Target: TfoX/Sxy family protein, from Bacteria, with this sequence: MDTAERYATVVKALRRSRGVTTDAKGGFGTGALKTNDRIFAMLASGDRFVVKLPRSRVDALVDAGEGERYDPRHDGRLMKEWLVVGSRDGARWLALAKEALQFVRG
Starting binder, a nanobody numbered straight along its chain: QVQLVESGGGSVQAGGSLRLSCAASGNISSLFNVGWFRQAPGKEREGVAALNPRSGLTYYADSVKGRFTVSLDNAKNTVYLQMNSLKPEDTALYYCAARLRPSDKYRLDSSAYDYWGQGTQVTVSA

Modelled complex:
């Protein structure tokens, strides 16, 4: 299953959750997942699946080898509350997107 | 200590393919980064592709995206660089590099790497 298909599976699973919206109108099914107009998960450039999580959770997941800190400009300025989710276990994508939803929802 | 040995270089015509191999001493799955770099005569060394063996995430220079693929074979303790649709500008000495410890440096930045192979030559003729 390629990256776009895996992300589409996450979107399908979460779009029915309370307060979840996506901005993919007529697109290729790659719109960001939002709650209260805030993005909590998206497929970023370079086929990176990124999720918004508390800094301490990002640190723990990176230490566990489950992902990497997000560096969208490739300049070493890391986003402290964004995780690039690892590609080894697709089931982790949905699980971590659910954590991100809870974090951003409040 | 990590020892890295590249192989698979050679001469091909433009449009051809080559697969480079980087065999590592020790457990490649314990590394934080494995990367491929290249240096053409008179140019600075540049990052080509990288892989984090723990997360499975890969990184590519814009000049090779869609043409090159980095992959890992844990059983053989080897990282591969599959190079397709080769161009004369891909001609260079290709190096495998590795980092043992965590780093926040960008994966295609050569300063993110501690161990280097001797290199294998790739020559692409027009």
């Amino acid at each position: 299953m390629d990256t776009a298909e895996r992300y589409a599976t996450v979107v399908k699973a979460l779009r029915r959750s309370r307060g979840v919206t996506t901005d993919a109108k007529g697109g290729f099914g790659t719109g960001a997942l939002k709650t209260n107009d805030r993005i909590f998960a998206m497929l970023a450039s370079g086929d990176r699946f990124v999720v918004k999580l508390p800094r301490s959770r990002v640190d723990a997941l990176v230490d566990a080898g489950e992902g990497e800190r997000y560096d969208p400009r490739h300049d070493g300025r890391l986003m402290k509350e964004w995780l690039v989710v690892g590609s080894r276990d697709g089931a982790r994508w949905l699980a971590l997107a659910k954590e991100a939803l809870q974090f951003v929802r409040g | 200590q990590v020892q890295l040995v590249e192989s698979g270089g050679g001469s091909v015509q433009a449009g051809g393919s080559l697969r480079l191999s980087c065999a590592a001493s020790g457990n490649i799955s314990s590394l934080f980064n494995v990367g491929w770099f290249r240096q053409a005569p008179g140019k600075e060394r540049e990052g080509v592709a990288a892989l984090n063996p723990r997360s499975g995430l890969t990184y590519y220079a814009d000049s090779v995206k869609g043409r090159f693929t980095v992959s890992l074979d844990n059983a053989k303790n080897t990282v591969y660089l599959q190079m397709n649709s080769l161009k004369p500008e891909d001609t260079a000495l290709y190096y495998c590099a590795a980092r043992l410890r965590p780093s926040d440096k960008y994966r295609l930045d050569s300063s993110a790497y501690d161990y280097w192979g001797q290199g294998t030559q790739v020559t692409v003729s027009a």

Whether a mutation helps, hurts or makes no difference to binding is judged here by computation, and the structures are computed too; none of it is measured.

**Step 1: arginine 54 to isoleucine, serine 55 to threonine**

Both residues sit in the binder's CDR2. In the starting design, the side chain of Arg54 hydrogen-bonds to the backbone of the target's Asp63 and rests on the target's Gly65. Ser55 hydrogen-bonds to the target's Glu68 and pairs backbone to backbone with its Ser87. The double mutant is much less likely to bind, by the model, so the starting design stays the best so far. No reliable placement on the target emerges, so there are no new contacts to read. Isoleucine can't replace arginine's hydrogen bond, which may be part of the problem, but the two mutations can't be separated here.

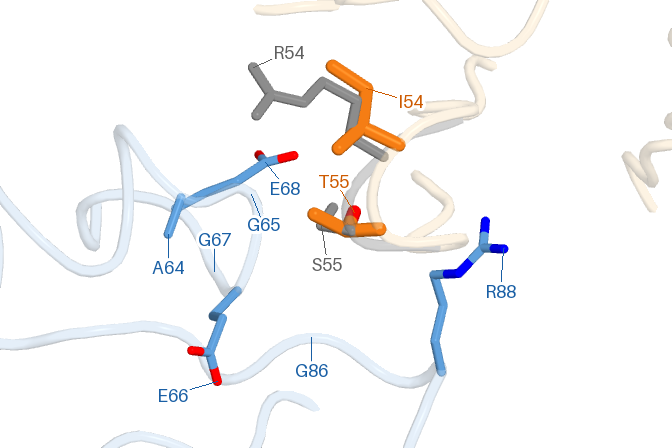
Arginine 54 to isoleucine and serine 55 to threonine, laid onto the earlier design's pose, with old side chains gray, new ones orange and target residues such as Gly65, Glu68 and Arg88 blue. These views use one predicted model apiece and draw its polar contacts as dashes; a bond that most other predictions lack is treated as absent in the text.

**Step 2: asparagine 52 to methionine, tyrosine 106 to histidine**

Asn52, in CDR2, hydrogen-bonds to the target's Glu68 and lies against it. Tyr106, in CDR3, does the same with the target's His74. Together the two mutations are predicted to be advantageous, and both carry forward in the new best design so far. Met52 now sits on the target's Gly65, where the binder's Phe32 joins it, while His106 holds no lasting contact. Ser55 gives up its bond to Glu68 but gains a backbone pairing with Gly65. A plausible reading is that greasy methionine suits the surface around Gly65, though the pair was only tested together.

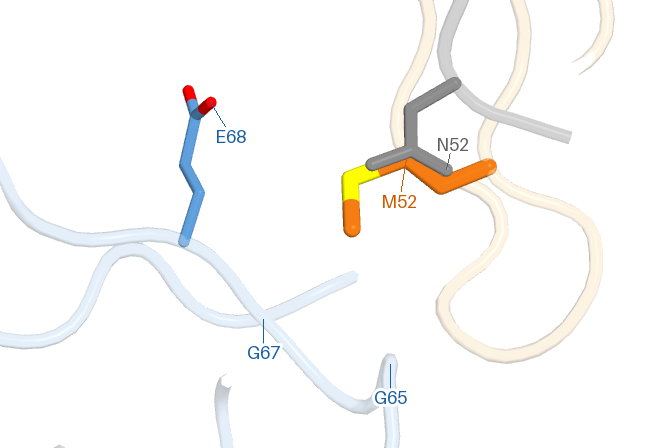
Asparagine 52 to methionine, beside the target's Gly65, Gly67 and Glu68.

**Step 3: tyrosine 59 to phenylalanine**

Tyr59, at the far end of CDR2, lies against the target's Glu68 and hydrogen-bonds to it. The mutation removes only the hydroxyl group. It is predicted to be damaging, and the best design so far is unchanged. Phe59 still lies against Glu68, but the hydrogen bond is gone. Since the ring stays, the lost polar contact with an acidic residue is the likely reason.

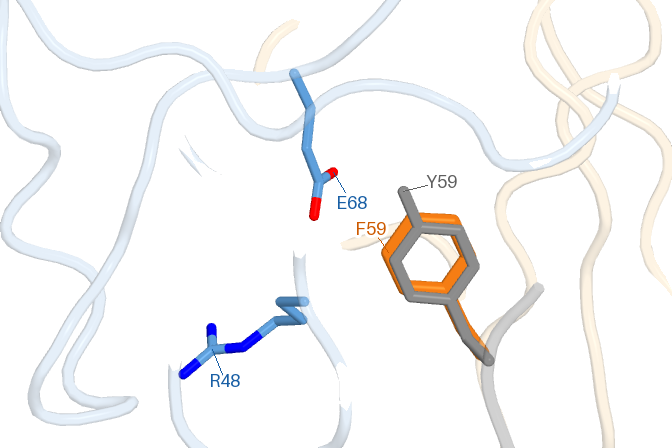
Tyrosine 59 to phenylalanine, with the target's Arg48 and Glu68.

**Step 4: aspartate 104 to glycine**

Asp104, in CDR3, forms a salt bridge with the target's Arg69 and also touches its Leu78. By the model, the glycine version is far less likely to bind than the best design so far, which stays in place. Gly104 keeps no lasting contact, and the binder's Leu57 loses its touch on the target's Val84. Glycine has no side chain and no charge to offer Arg69, which probably accounts for much of the drop.

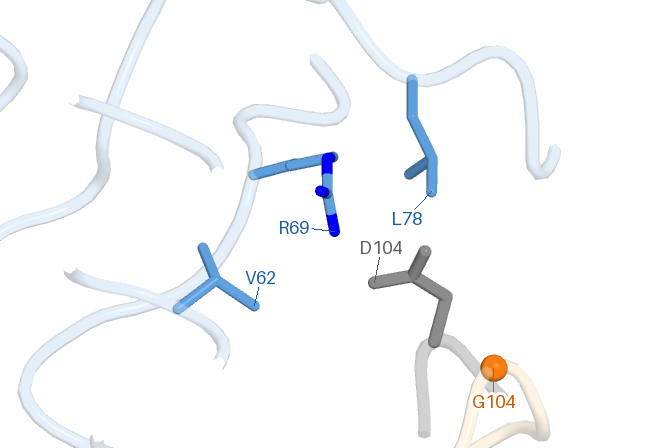
Aspartate 104 to glycine, with the target's Val62, Arg69 and Leu78.

**Step 5: arginine 54 to leucine, leucine 57 to phenylalanine**

In the best design so far, the Arg54 side chain bonds to the backbone of the target's Ala64 and rests on Ala64 and Gly65, while its own backbone bonds to Arg88. Leu57, also in CDR2, nestles among the target's Gly67, Glu68, Val84 and Gly86. This pair is predicted to be severely damaging and goes no further. The model finds no dependable pose. Leucine lacks arginine's hydrogen-bonding ability and phenylalanine is bulkier than leucine, so either change could contribute.

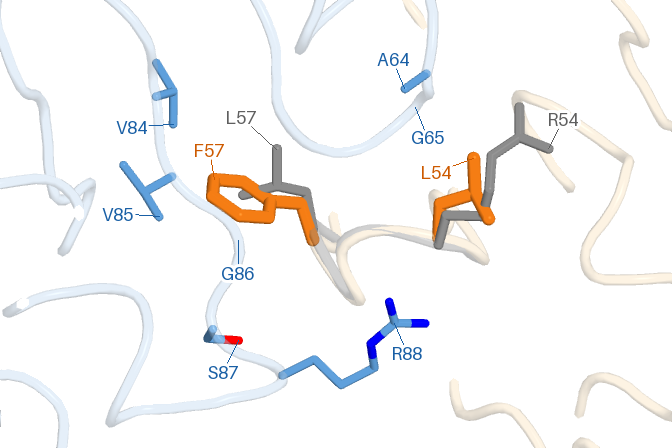
Arginine 54 to leucine and leucine 57 to phenylalanine, laid onto the earlier design's pose, near the target's Ala64, Gly65, Val84 and Gly86.

**Step 6: phenylalanine 32 to leucine, arginine 54 to glycine**

Phe32, in CDR1, lies on the target's Gly65, next to the area Arg54 holds through Ala64 and Gly65. With both mutated, the binder is much less likely to bind, by the model, and the best design so far stands. Again the predicted complex is too uncertain to read contacts from. Glycine removes the whole arginine side chain, a likely contributor; what the smaller, non-aromatic leucine does on its own remains unknown.

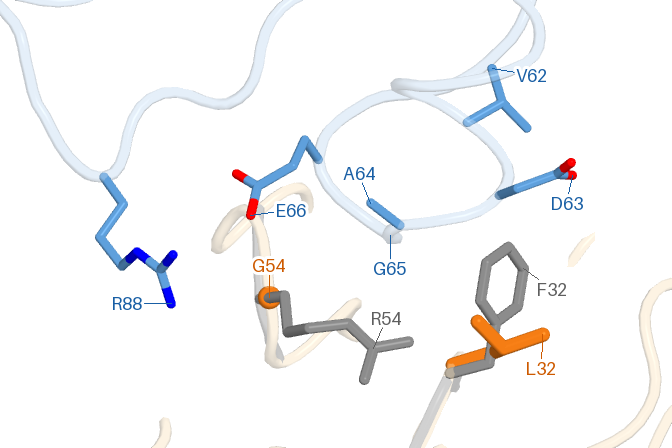
Phenylalanine 32 to leucine and arginine 54 to glycine, laid onto the earlier design's pose, near the target's Asp63, Ala64 and Gly65.

**Step 7: serine 55 to threonine**

This is one of the mutations from step 1, now alone. Ser55 pairs backbone to backbone with the target's Gly65, Ser87 and Arg88, and touches Glu66. Threonine adds a single methyl group, yet it is predicted to be strongly damaging, so serine stays. The model no longer settles on a way for the binder to dock. Perhaps there is little room for extra bulk where the two backbones run so close.

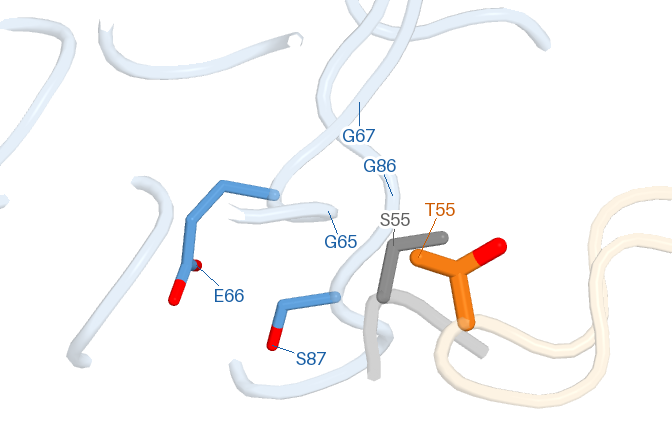
Serine 55 to threonine, among the target's Gly65, Glu66, Gly86 and Ser87.

**Step 8: tyrosine 59 to phenylalanine, proline 102 to threonine**

The step 3 mutation returns with a partner. Tyr59 still bonds to the target's Glu68, and Pro102, in CDR3, touches the target's Asp63. The combination is far less likely to bind, by the model, than the best design so far, which is kept. No trustworthy pose comes out. Losing the tyrosine hydroxyl was already predicted to hurt by itself; the larger drop here hints that threonine 102 adds to the harm, but it isn't tested alone.

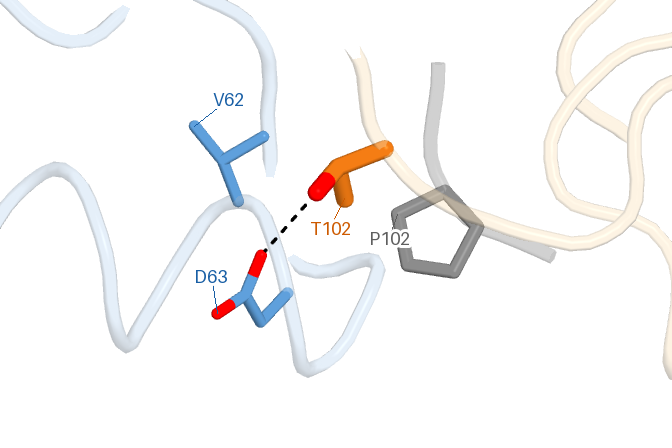
Proline 102 to threonine, with the target's Val62 and Asp63.

**Step 9: proline 53 to glycine, aspartate 104 to glycine**

Pro53, in CDR2, uses its backbone to hydrogen-bond to the target's Arg88. Asp104 makes its salt bridge with Arg69 and touches Leu78. Replacing both with glycine is predicted to be badly damaging, and neither mutation is kept. The docked arrangement is lost from the prediction altogether. Removing the charge opposite Arg69 is a likely factor, as in step 4, while the share due to glycine 53 is unclear.

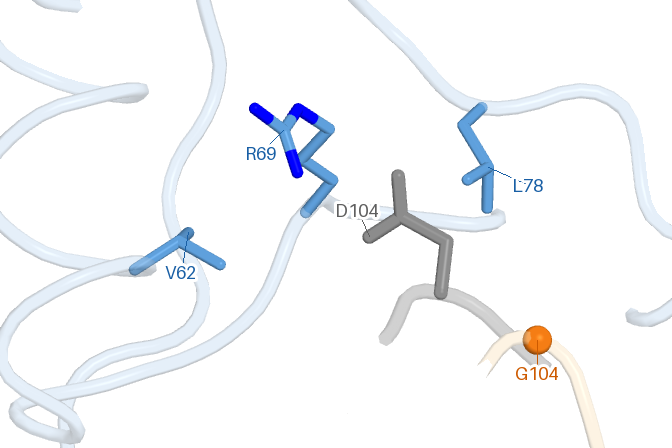
Aspartate 104 to glycine, with the target's Val62, Arg69 and Leu78.

**Step 10: aspartate 104 to glutamate**

Here the charge at position 104 stays and the side chain grows longer. The aspartate it replaces bridges to the target's Arg69 and touches Leu78. The swap is predicted to be damaging, though less drastically than glycine, and the best design so far holds. Glu104 keeps the salt bridge but loses Leu78. Elsewhere, the binder's Leu57 lets go of Val84, and Arg107 drops its salt bridge with Glu68. Charge alone seems not to be enough; the extra length probably fits less well.

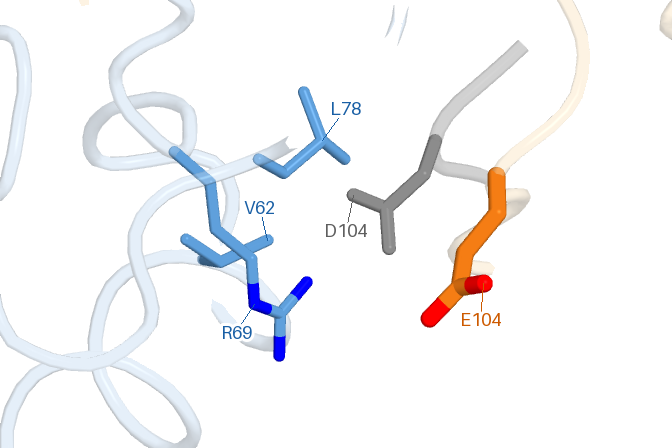
Aspartate 104 to glutamate, with the target's Val62, Arg69 and Leu78.

**Step 11: proline 53 to alanine, glycine 56 to asparagine**

Pro53 contributes its backbone bond to the target's Arg88, and Gly56, in the same loop, only grazes Ser87 and Arg88. The model rates this pair much less likely to bind, so the best design so far remains. It gives no firm pose either. Asparagine brings a side chain to a spot that had none, which may crowd the loop, but the alanine could matter too.

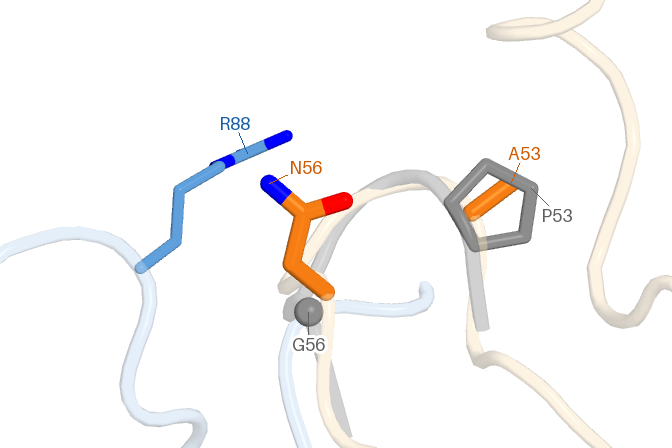
Proline 53 to alanine and glycine 56 to asparagine, laid onto the earlier design's pose, near the target's Arg88.

**Step 12: threonine 58 to aspartate**

Thr58, in CDR2, touches the target only through a backbone hydrogen bond to Arg48. The aspartate version is more likely to bind, by the model, and becomes the new best design so far. Asp58 keeps the backbone bond and adds a salt bridge to Arg48, while the binder's Leu57 now reaches Arg48 as well. Opposite charges meeting is the natural explanation.

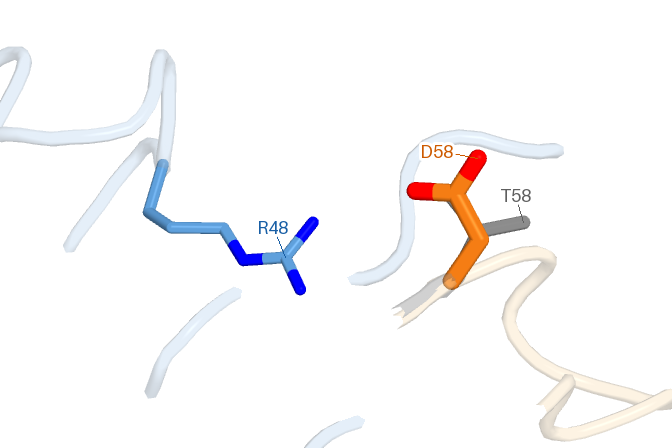
Threonine 58 to aspartate, facing the target's Arg48.

**Step 13: methionine 52 to leucine, proline 102 to leucine**

Met52 rests on the target's Gly65, and Pro102 on its Asp63. Changing both to leucine is predicted to be highly damaging, and the best design so far keeps its methionine and proline. Leu52 moves over to Glu68 and Leu102 to Val62. Phe32 gains a touch on Asp63, but Asp104 loses both its salt bridge with Arg69 and its contact with Leu78. The loss of that charge pair fits the result, though which leucine upsets it can't be told.

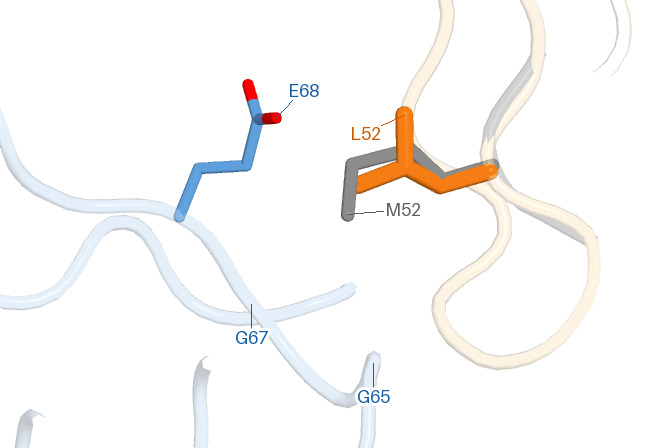
Methionine 52 to leucine, with the target's Gly65, Gly67 and Glu68.

**Step 14: proline 53 to glutamate**

Pro53's contact is the backbone hydrogen bond to the target's Arg88, so this mutation places a negative charge close to a positive one. Even so, it is predicted to be damaging, and proline stays. Glu53 keeps the backbone bond but forms no salt bridge. Arg54 gains a backbone bond to Arg88, and Met52 shifts from Gly65 to Glu68. These contacts don't clearly explain the decline.

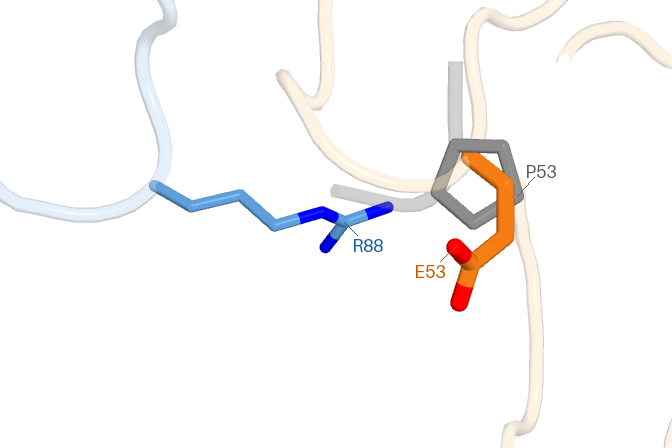
Proline 53 to glutamate, near the target's Arg88.

**Step 15: arginine 107 to valine**

Arg107, in CDR3, forms a salt bridge with the target's Glu68. Valine in its place is far less likely to bind, by the model, and the best design so far is unaltered. Val107 finds no lasting contact. Pro102 also leaves Asp63, and Asp104 loses Arg69 and Leu78. An uncharged side chain can't pair with Glu68, and the neighboring CDR3 contacts appear to go with it.

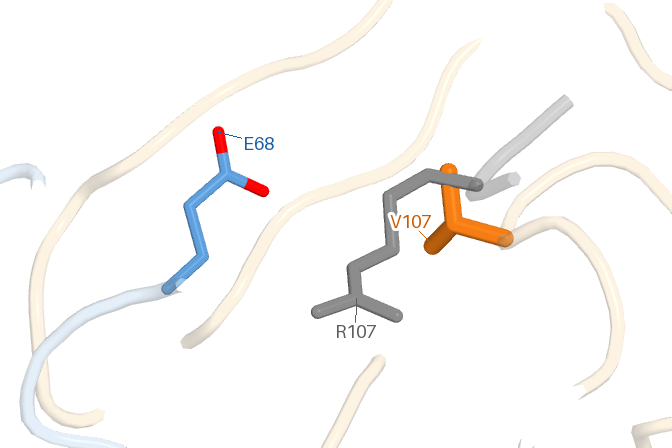
Arginine 107 to valine, with the target's Glu68.

**Step 16: aspartate 58 to alanine**

The aspartate gained in step 12 holds the target's Arg48 by a salt bridge and a backbone hydrogen bond. Cutting it back to alanine is predicted to be heavily damaging, so aspartate is retained. Ala58 keeps neither bond. Leu57 loses Arg48, Gly56 its backbone bond to Ser87, and Asp104 its salt bridge with Arg69. The missing charge is the simplest reason.

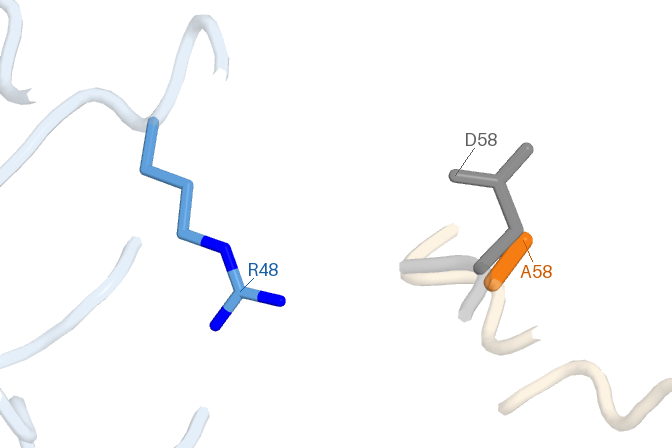
Aspartate 58 to alanine, near the target's Arg48.

**Step 17: aspartate 58 to tryptophan**

The same position now receives a large aromatic ring in place of the charge that pairs with the target's Arg48. By the model this binder, too, is much less likely to bind than the best design so far, which carries on. Trp58 keeps the backbone bond to Arg48 but not the salt bridge; Met52 comes off Gly65 and Leu57 off Arg48. Bulk evidently doesn't make up for the lost charge.

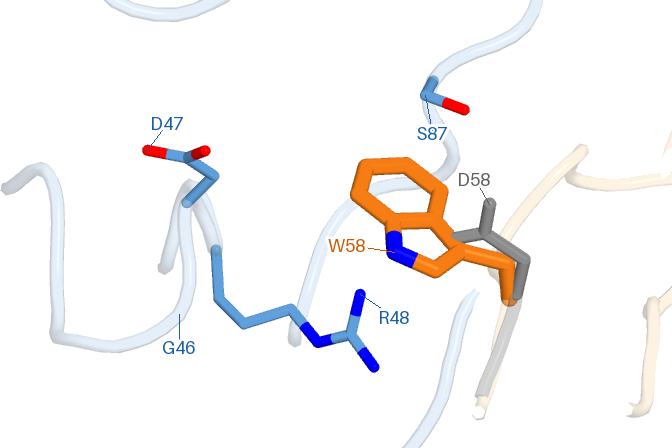
Aspartate 58 to tryptophan, near the target's Asp47, Arg48 and Ser87.

**Step 18: serine 55 to asparagine, leucine 57 to tryptophan**

Ser55 pairs through its backbone with the target's Gly65, Ser87 and Arg88. Leu57 touches Arg48, Gly67, Glu68, Val84 and Gly86. The double mutation is predicted to be very damaging and is dropped. No pose can be relied on. Both new side chains are larger than the old ones, so crowding is a fair guess, with no way to divide the blame.

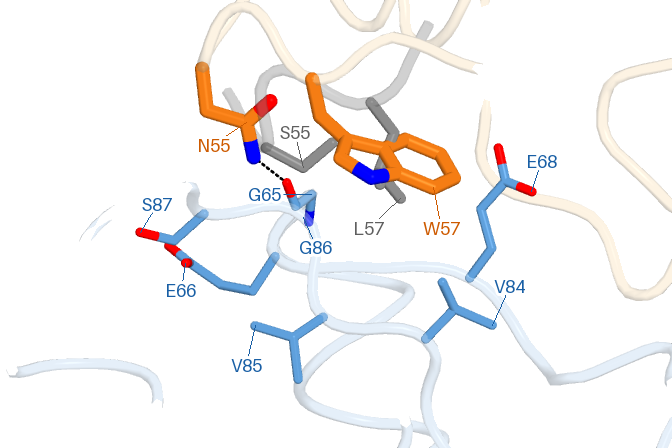
Serine 55 to asparagine and leucine 57 to tryptophan, among the target's Gly65, Glu68, Val84 and Gly86.

**Step 19: proline 53 to alanine, glycine 56 to threonine**

Pro53 and Gly56 each give a backbone hydrogen bond, to the target's Arg88 and Ser87 respectively. With both mutated, the binder is far less likely to bind, by the model, and the best design so far is untouched. Thr56 does find Arg88, bonding to it and lying against it, but Ala53 holds nothing lasting. Ser55 touches Gly86 yet loses all three of its backbone pairings. That loss probably outweighs the new contact, whichever mutation causes it.

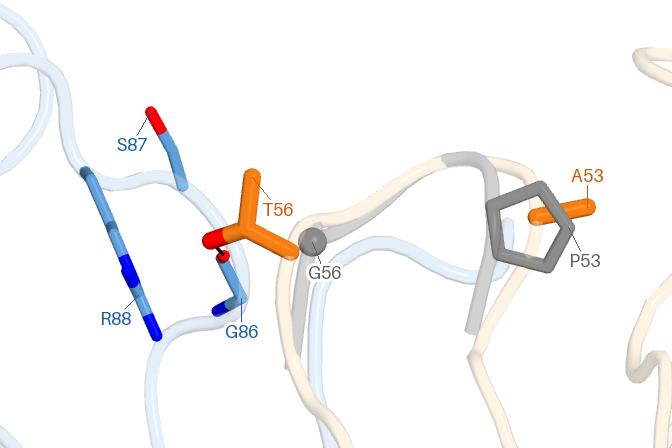
Proline 53 to alanine and glycine 56 to threonine, near the target's Gly86, Ser87 and Arg88.

**The best design overall**

The best design is the one from step 12, carrying methionine 52, aspartate 58 and histidine 106. It is predicted to be far more likely to bind than the starting nanobody. Its sequence: QVQLVESGGGSVQAGGSLRLSCAASGNISSLFNVGWFRQAPGKEREGVAALMPRSGLDYYADSVKGRFTVSLDNAKNTVYLQMNSLKPEDTALYYCAARLRPSDKHRLDSSAYDYWGQGTQVTVSA

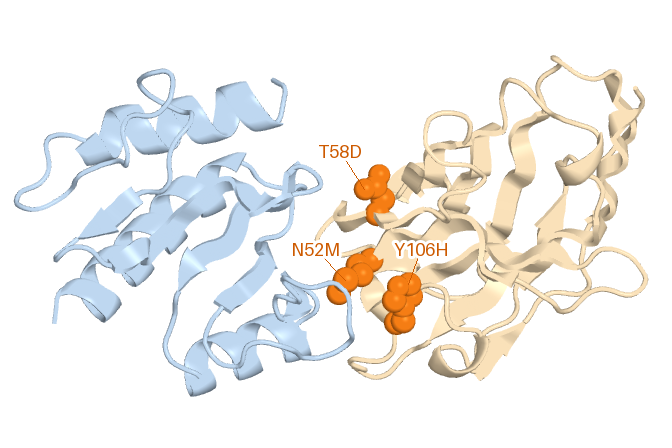
The whole final complex, target pale blue and binder pale orange, with the side chains that differ from the start as orange spheres.

**What this target wants from a binder**

The predictions favor charges that match the target's own. Opposite Arg48 they favor aspartate at position 58: threonine does less well, and alanine and tryptophan do far worse than aspartate. Opposite Arg69 they favor aspartate at 104, because glycine loses the charge and glutamate keeps it but still scores as a worse fit. Glu68 wants a positive partner, arginine 107, and the hydroxyl of tyrosine 59.

Along the target's Gly65 and Ser87 to Arg88, CDR2 works largely through its backbone. Serine 55 looks best left small, since threonine alone is predicted to be very harmful. Proline 53 is best kept: glutamate hurts by itself, while alanine and glycine fail only in company. Glycine 56 also looks worth keeping, though its replacements were never tried without a change at 53.

Arginine 54, leucine 57, phenylalanine 32 and proline 102 all touch the target, and every combination that changes them fares much worse, but none is tested alone. Methionine 52 arrives in a favorable pair with histidine 106, so its own share of the gain is unproven.

What to avoid, then, is removing a charge that already has a partner, adding bulk where the backbones meet, and assuming that a similar side chain will fit equally well.